Side-chain swaps in an antibody Fv against UPF0235 protein E6J61_01705

The target, from a Deltaproteobacteria bacterium: MGNDLELRIRAQPGARQTEVNGLHGELLKIRVRARAIEGAANEALLEFLADELQVPRGRCELVSGEKHREKRILVREAPRAHCESVLARWAAQGRTSS

The starting Fv: VH: QVQLVQSGAEVKKPGSSVKVSCKASGGTYSNYRRSWVRQAPGQGLEWMGWIIMQNGTRNYAQKFQGRVIITADESSNTAYMELNSLKSEDTAVYYCAKSNLFPFQFTDDDDDDNYFIWGQGTMVTVSS VL: DIVLTQTPLSLPVSLGDQASISCRSSQSVVDIFGYTYLHWYLQKPGQSPKLLIYKATERASGVPDRFSGSGSGTDFTLKISRVEAEDLGVYFCSQGDFGKPMTFGAGTKLELK

Predicted structure:
């Protein structure tokens, strides 16, 4: 059984595919396969997160930021070991060749 | 629990550089951001900058821009702060600190013990 | 940068007194999610700062309940209901847990009369 997991996201609409695009300060930057930052973009974001974190879609809830690019999402009963692995991978993204 | 261990005290001449290390025990994503703060004798705390251990993203205080270089070796969980062109007013205790204010937080963790863990401090004395 | 102004800078007390320390920020320290990123530390001579209160009101683990934090927006207060000898030292407020440079108050020295 996992814990609840809180995510803080900066969403960028208008992508061809929903994907993590690194970290932006203390926010996870996610490009979203929708044209607006509400409605369809929110649903696409939640479906993406549920799939990546291997939880049912119904366990992902947009807690705040419905009409803003900066969003807070609660994932209920997140499988801890898997989620920590995914989060570590996402945190490593955005490292540029230097 | 994570502990931060810093390199030992150093005595430096004006115009030289110092590089202080800060190693964390514990290698999870919770060891995400490493910050550097200094304190001159009898003075307050002064933030120098931070680094994201996983991707090398840096943010430096404007006062130190151009003189400070913060780097990380993620594989050894060690961050480094290098301060160049030392002056006597750079005499201070240099602290590293970590926080778990990462965009991912499990809500049932006791998060206060991981919020602001500080190293023991490294005294750097700059004198001629 | 967000300036944090602490008052008083020196607070002489007798043991058993109530103490109150103010921290005022030049801008709001509440993020768009409603979280307050203002924290309080105690530093004893020769020691690293120790976290007392995080997010304005939450006591860190192991901190006695005689310590309490309050306030919102730009005005924050740390209270000690009954000062004990182990509480003496310098208290700092801080902010800057996201996106912005971290800043600290100048400190308040809690000392015996």
């Amino acid at each position: 059984m996992g814990n609840d997991l809180e995510l803080r996201i900066r969403a960028q609409p208008g992508a061809r595919q929903t994907e993590v695009n690194g970290l932006h300060g203390e926010l996870l930057k996610i490009r979203v396969r929708a044209r607006a930052i509400e409605g369809a973009a929110n649903e696409a974001l939640l479906e993406f997160l549920a799939d990546e974190l291997q939880v049912p879609r119904g366990r992902c809830e947009l807690v705040s930021g419905e009409k803003h690019r900066e969003k807070r999402i609660l994932v209920r009963e997140a499988p801890r070991a898997h989620c920590e692995s995914v989060l570590a991978r996402w945190a490593a993204q955005g490292r540029t060749s230097s | 629990q994570v502990q931060l261990v810093q390199s030992g005290a150093e005595v430096k001449k004006p115009g030289s550089s110092v590089k202080v290390s800060c190693k964390a025990s514990g290698g999870t994503y919770s060891n995400y951001r490493r910050s550097w703060v200094r304190q001159a004798p009898g003075q307050g705390l002064e933030w120098m900058g931070w680094i994201i251990m996983q991707n090398g993203t840096r943010n430096y205080a404007q006062k130190f821009q151009g003189r400070v270089i913060i780097t990380a070796d993620e594989s050894s969980n060690t961050a480094y702060m290098e301060l160049n062109s030392l002056k006597s007013e750079d005499t201070a205790v240099y602290y590293c600190a970590k926080s778990n204010l990462f965009p991912f937080q499990f809500t049932d963790d006791d998060d206060d013990d991981n919020y602001f863990i500080w190293g023991q401090g490294t005294m750097v004395t700059v004198s001629s | 940068d967000i300036v944090l102004t602490q008052t008083p800078l020196s607070l002489p007390v007798s043991l058993g007194d109530q103490a109150s320390i103010s921290c005022r920020s030049s801008q709001s320290v509440v993020d768009i999610f409603g979280y307050t990123y203002l924290h309080w530390y105690l530093q004893k001579p020769g020691q690293s700062p120790k976290l007392l209160i995080y997010k304005a009101t939450e006591r860190a683990s192991g901190v006695p309940d005689r310590f309490s934090g309050s306030g919102s927006g730009t005005d924050f207060t740390l209270k000690i209901s009954r000062v004990e000898a182990e509480d003496l030292g310098v208290y700092f407020c801080s902010q800057g847990d996201f996106g912005k440079p971290m800043t600290f108050g100048a400190g308040t020295k809690l000392e015996l009369k």

In the starting model, heavy CDR-H3 ran along the target strand from D4 to R8, making backbone hydrogen bonds and setting side chains against target L5, L7, L23, L27 and L87. Light CDR-L1 met target E6, R8 and E70 to R72, while the other heavy loops reached target E26, E84 and R95.

All structures were predicted, and all effects on binding were computed from them rather than measured. Residues are numbered sequentially along each chain, not by an antibody scheme. Each step was compared with the parent, the best design up to that point.

1. Heavy L101Y and F106L were made together in CDR-H3. L101 had no regular partner, whereas F106 lay against target N3, L5, R80 and E84. The variant ranked worse and could not be placed reliably. Leucine may have underfilled the ring's site, but the effects of the swaps could not be separated.

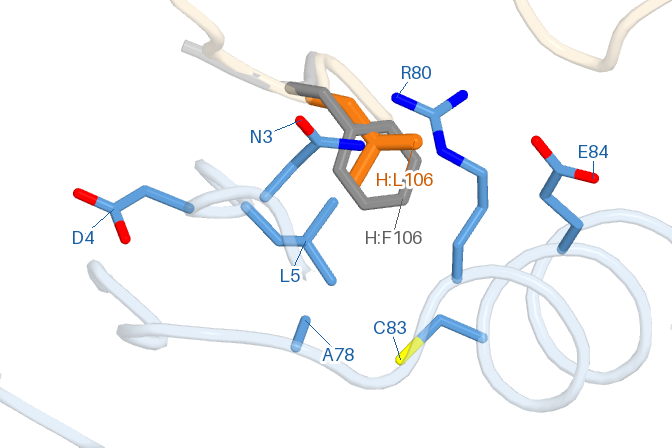
Heavy F106L near target N3, L5, R80 and E84, with the old side chain gray, the new one orange and target residues blue. Here and below, any dashes link polar atoms that lie close in one sampled model; the discussion ignores those that don't recur across predictions.

2. Light D97A removed a CDR-L3 carboxylate that only grazed target E26. It scored level with the parent, which was retained. Alanine made no lasting contact, and light Y35 lost its hydrogen bond to target R72, apparently at little cost.

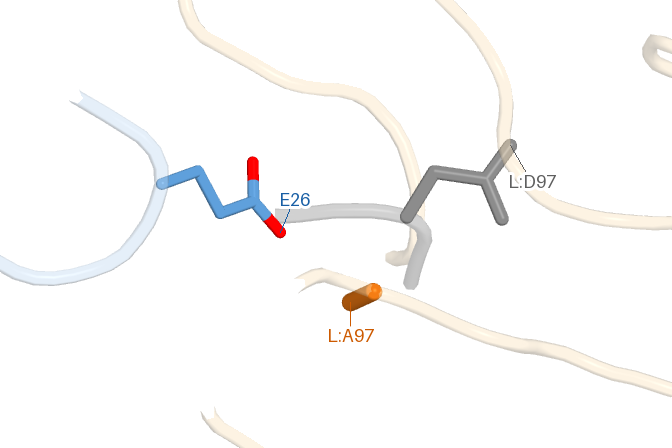
Light D97A beside target E26.

3. Heavy N55D charged a CDR-H2 residue that had rested on target R95. Predicted binding was weaker, and no dependable pose emerged. An acid might seem suited to arginine, but this spot adjoins the end of a target helix, where exposed backbone carbonyls could repel it.

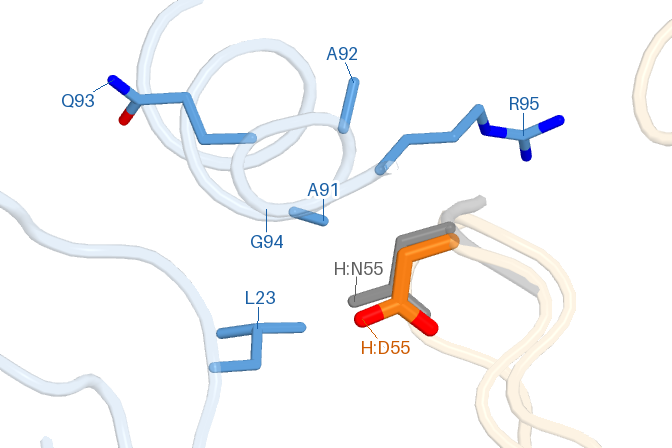
Heavy N55D, laid onto the parent's pose, near target A91 to R95.

4. Heavy F106D exchanged the ring lying against target N3, L5, R80 and E84 for a short acid. The variant scored below the parent, with its placement uncertain. Aspartate probably gave up nonpolar contact with L5 and brought like charge toward E84, for which nearby R80 did not compensate.

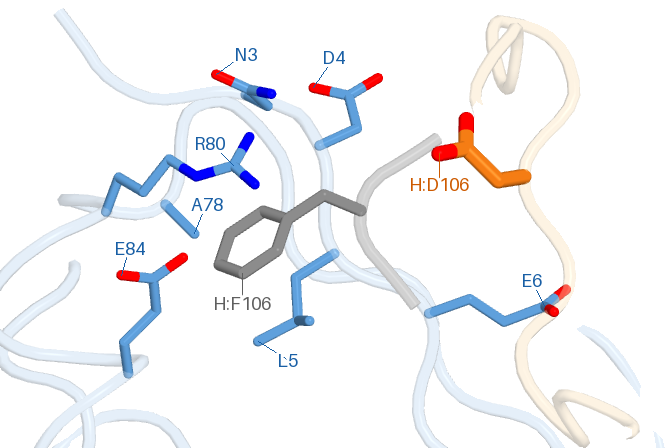
Heavy F106D, laid onto the parent's pose, among target N3, L5, R80 and E84.

5. Light D97G removed the whole side chain that had brushed target E26. The ranking was essentially unchanged, and the parent stayed. Glycine found no partner; together with step 2, this suggested that the aspartate contributed little.

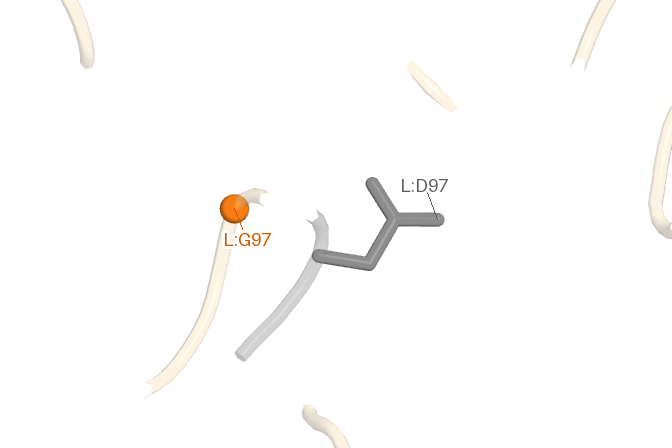
Light D97G, with the parent laid onto the new pose and no target residue close enough to draw.

6. Heavy Y29R and light I32R placed arginines in CDR-H1 and CDR-L1, where the old residues touched target E84 and E70, respectively. The pair was predicted to bind worse and yielded no trustworthy pose. Opposite charges were evidently not enough, perhaps because exposed salt bridges repay little of the cost of shedding water. Either swap could have been responsible.

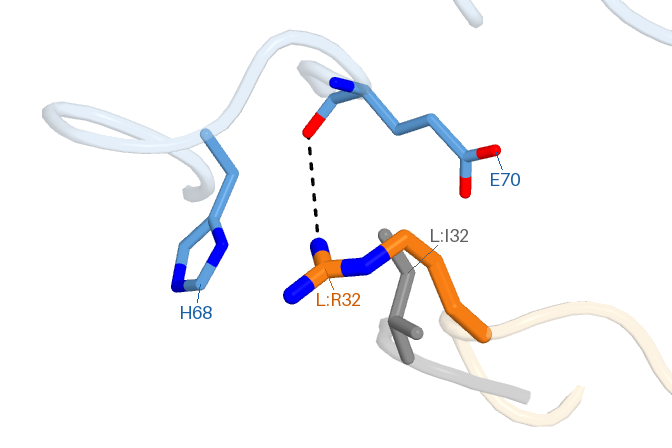
Light I32R near target H68 and E70.

7. Heavy T107L altered a CDR-H3 residue that hydrogen-bonded to the backbone of target D4 through both main chain and side chain. The modelled interface improved, and the variant became the parent. Leucine kept the main-chain bond and lay against target D4 and E6. Broader contact with their side-chain carbons probably outweighed the lost hydroxyl.

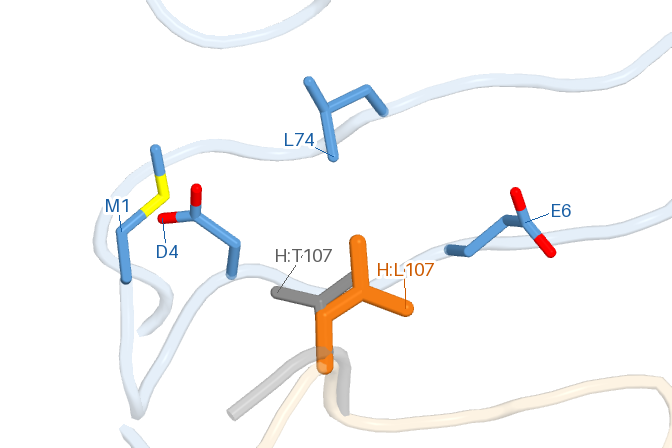
Heavy T107L beside target D4, E6 and L74.

8. Light Y37L removed a CDR-L1 hydrogen bond to target R8. The design ranked about the same and was not adopted. Leucine made no persistent contact, while heavy F104 gained one with target A91. The bond seemed dispensable, possibly because other residues still held R8.

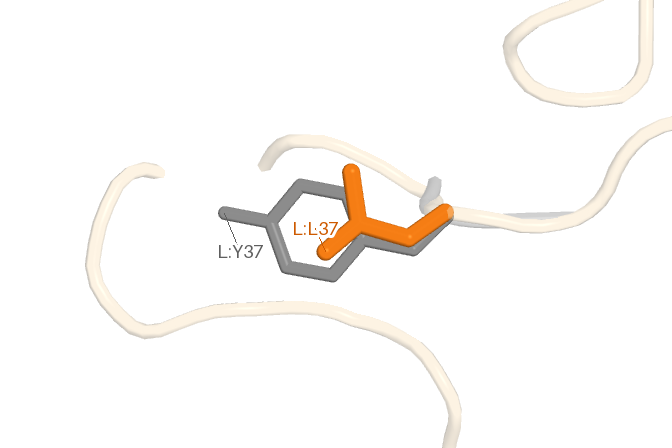
Light Y37L, with the parent laid onto the new pose and no target residue within drawing range.

9. Light F33M replaced a CDR-L1 ring nestled among target R8, L27, E70, K71 and R72. It scored below the parent, and its position on the target was unresolved. Flexible methionine presumably could not reproduce the flat face that phenylalanine offered these long side chains.

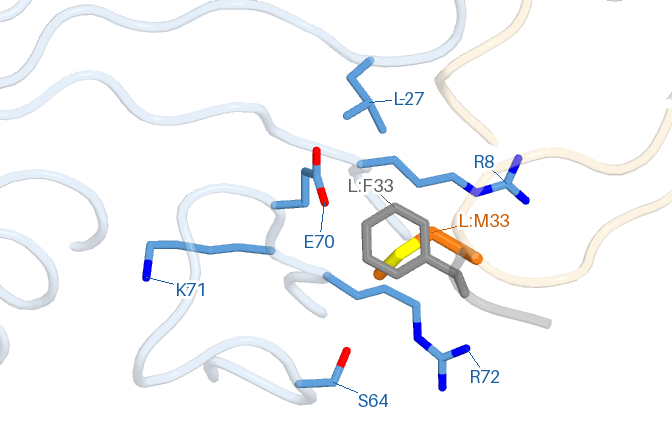
Light F33M among target R8, L27 and E70 to R72.

10. Heavy P103R and F106M both changed CDR-H3. P103 shared a backbone hydrogen bond with target R8 and touched L23, L27 and L28; F106 still met target N3, L5, R80 and E84. Predicted binding was far weaker, with no credible pose. Burying a charge among leucines was a plausible cause, although the lost ring may also have mattered.

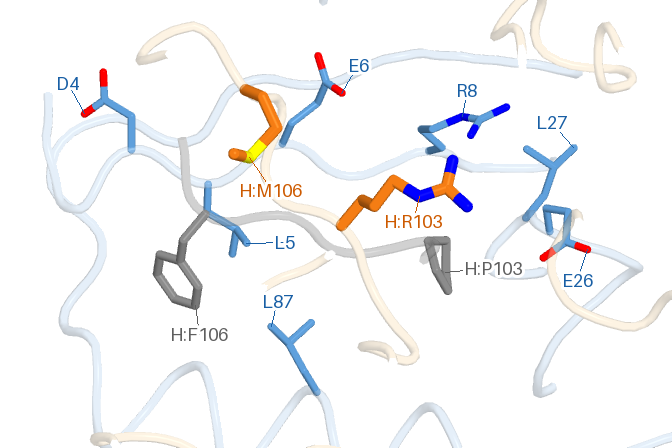
Heavy P103R and F106M, laid onto the parent's pose, near target L5, R8, L27 and L87.

11. Light F33Y added a hydroxyl to the ring surrounded by target R8, L27 and E70 to R72. The variant ranked far worse and was not docked with any certainty. The site may have lacked room or a partner for the hydroxyl. With step 9, this pointed to a close fit for phenylalanine.

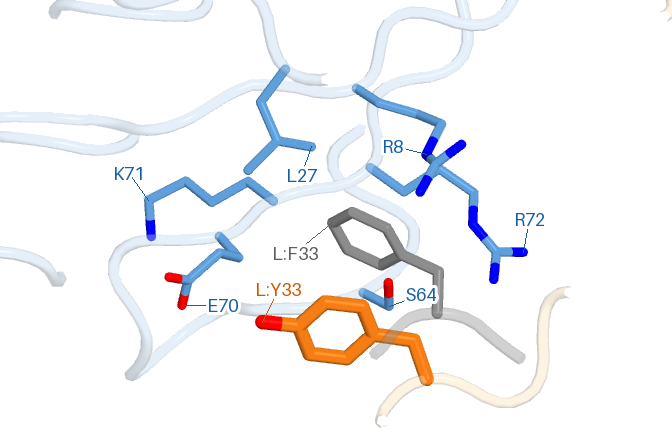
Light F33Y, laid onto the parent's pose, among target R8, L27 and E70 to R72.

12. Light D31E lengthened a CDR-L1 acid that had no regular target contact. The modelled interface deteriorated. Glutamate found no partner either, but light Y35 lost its bond to target E6 and its contact with R8, and light F98 left target E26. New polar links from heavy Q54 and E74 to target R95 did not compensate. Aspartate may have helped shape the loop.

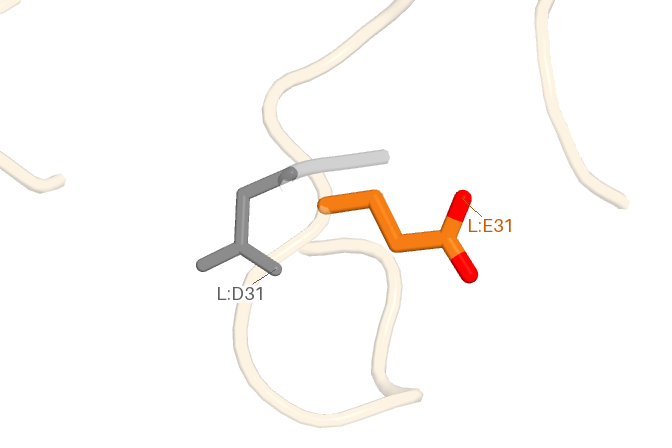
Light D31E, with the parent laid onto the new pose and no target residue near enough to show.

13. Heavy P103F enlarged the residue that bonded to the backbone of target R8 and touched L23, L27 and L28. It was predicted to bind better and was carried forward. Phenylalanine kept those contacts, reached target L87, W90 and A91, and added a backbone hydrogen bond with E26. It probably filled the nonpolar hollow more fully while supplying the amide hydrogen that proline lacks. Heavy F104 shifted from target L7 to L5, and heavy Y29 lost contact with target E84.

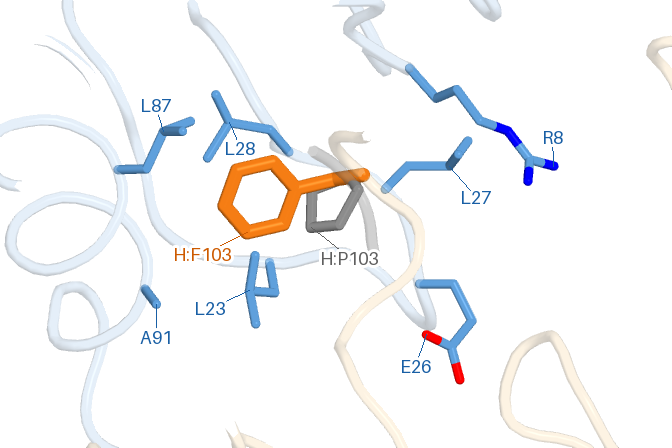
Heavy P103F among target R8, L23, E26, L27, L28 and L87.

14. Heavy N55Y put a large ring where asparagine now only skimmed target A91 to R95. Predicted binding was weaker. Tyrosine lay farther back along the helix, against target A88, R89 and A92, and heavy Y32 gained a hydrogen bond to target E84. These gains did not explain the decline, though the bulk may have disturbed the fit.

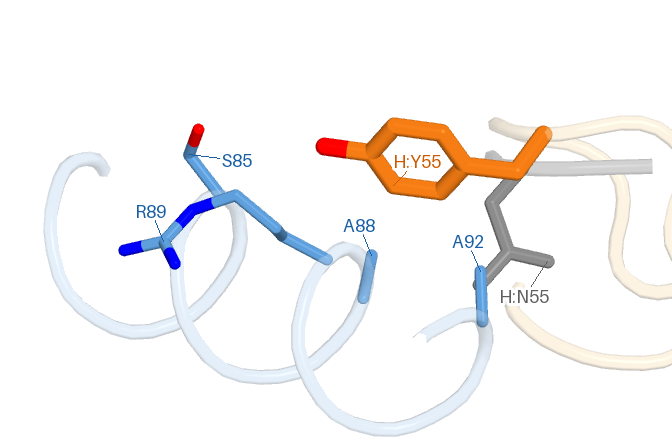
Heavy N55Y, with the parent laid onto the new pose, near target A88, R89 and A92.

15. Light Y35K replaced a CDR-L1 tyrosine that hydrogen-bonded to target E6 and R72 and leaned on R72. The result ranked worse. Lysine held no contact, and light F33 lost touch with target R8, although heavy F106 gained target N3. A neutral ring probably suited this mixed-charge patch better than a cation near arginines.

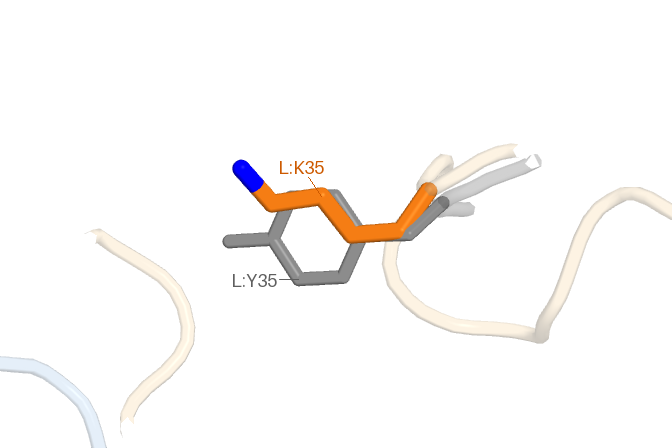
Light Y35K, with the parent laid onto the new pose and no target residue close enough to appear.

16. Heavy F104S and Q105E changed CDR-H3 neighbours. F104 touched target L5 and L87, and Q105 paired with the backbone of target E6. The variant scored below the parent. Serine retained only L87, while glutamate kept the backbone bond but brought its charge close to E6. Lost nonpolar contact, repulsion or both could have been the cause.

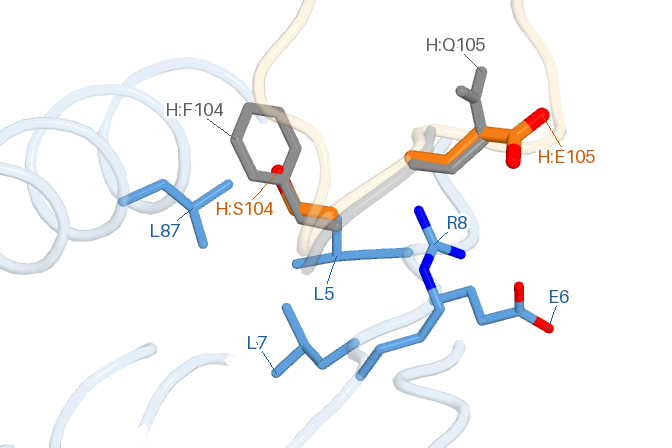
Heavy F104S and Q105E near target L5, E6 and L87.

17. Heavy N31L and N55S were combined. N31, in CDR-H1, had no consistent partner, and N55 lay at the fringe of target A91 to R95. Predicted binding was stronger, and both swaps entered the parent. Leucine settled against target L87 and A88, serine hydrogen-bonded to the backbone of A91 and touched A92, and light Y35 gained a bond to target R8. Added nonpolar cover and a small donor at the helix end were both plausible benefits, but neither was tested alone.

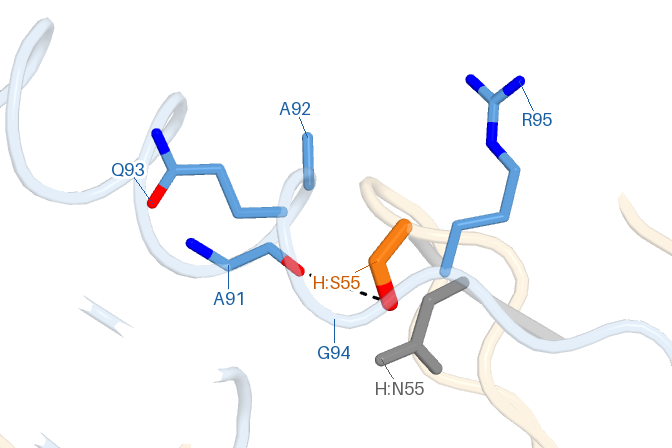
Heavy N55S beside target A91 to R95.

18. Heavy F106W was paired with light K100E. F106 lay among target N3, L5, R80, C83, E84 and L87, while K100, in CDR-L3, had no stable contact. The modelled interface deteriorated sharply, and the parent stood. Tryptophan reached target D4 and A78 and hydrogen-bonded to E84, but left L87; the new glutamate had no partner. Heavy L31 lost its helix contacts and light Y35 its bond to target R8. The larger ring may have displaced the binder, though the charge reversal could also have contributed.

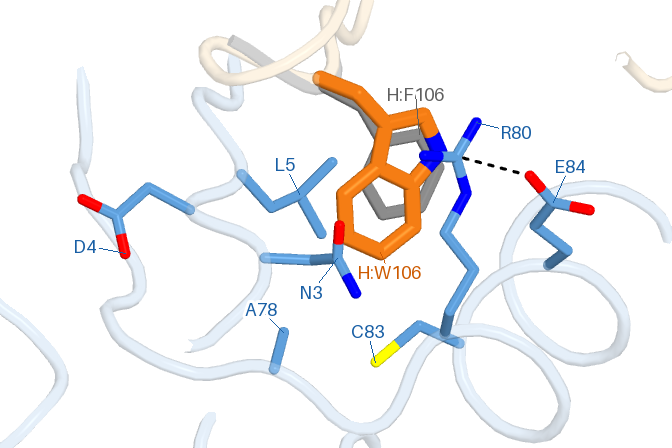
Heavy F106W among target N3, L5, R80, C83 and E84.

The best design came from step 17 and carried heavy N31L, N55S, P103F and T107L, with the light chain unchanged. It ranked far better than the start, and its predicted interface was moderately confident.

The final Fv: VH: QVQLVQSGAEVKKPGSSVKVSCKASGGTYSLYRRSWVRQAPGQGLEWMGWIIMQSGTRNYAQKFQGRVIITADESSNTAYMELNSLKSEDTAVYYCAKSNLFFFQFLDDDDDDNYFIWGQGTMVTVSS VL: DIVLTQTPLSLPVSLGDQASISCRSSQSVVDIFGYTYLHWYLQKPGQSPKLLIYKATERASGVPDRFSGSGSGTDFTLKISRVEAEDLGVYFCSQGDFGKPMTFGAGTKLELK

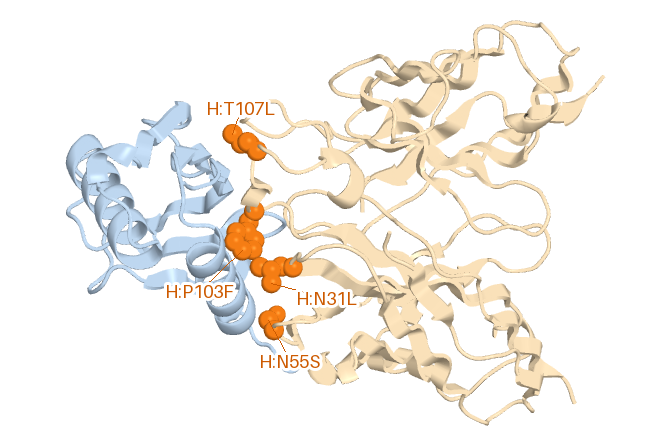
The whole final complex, with the target pale blue, the binder pale orange and the side chains that differ from the start as orange spheres.

The predictions favored a CDR-H3 that paired its backbone with target D4, E6 and R8 while covering the adjacent nonpolar surface. Phenylalanine suited heavy 103, against target L23, L27, L28 and L87, and remained the choice at heavy 104 and 106, against L5 and L87. Leucine suited heavy 107. Along the target helix, leucine at heavy 31 and a small neutral donor at heavy 55 were favored as a pair. On the light chain, the models preferred F33 and Y35 against the patch around target R8 and R72, and D31 despite its lack of contact; light 37 and 97 tolerated the swaps tried.

The predictions disfavored an acid at heavy 55 or 106, bulk at heavy 55, lysine at light 35, and even conservative swaps at light 33. The final model retained salt bridges from heavy R33 to target E26 and from heavy D109 to target R80, but every variant that introduced a new charge ranked worse.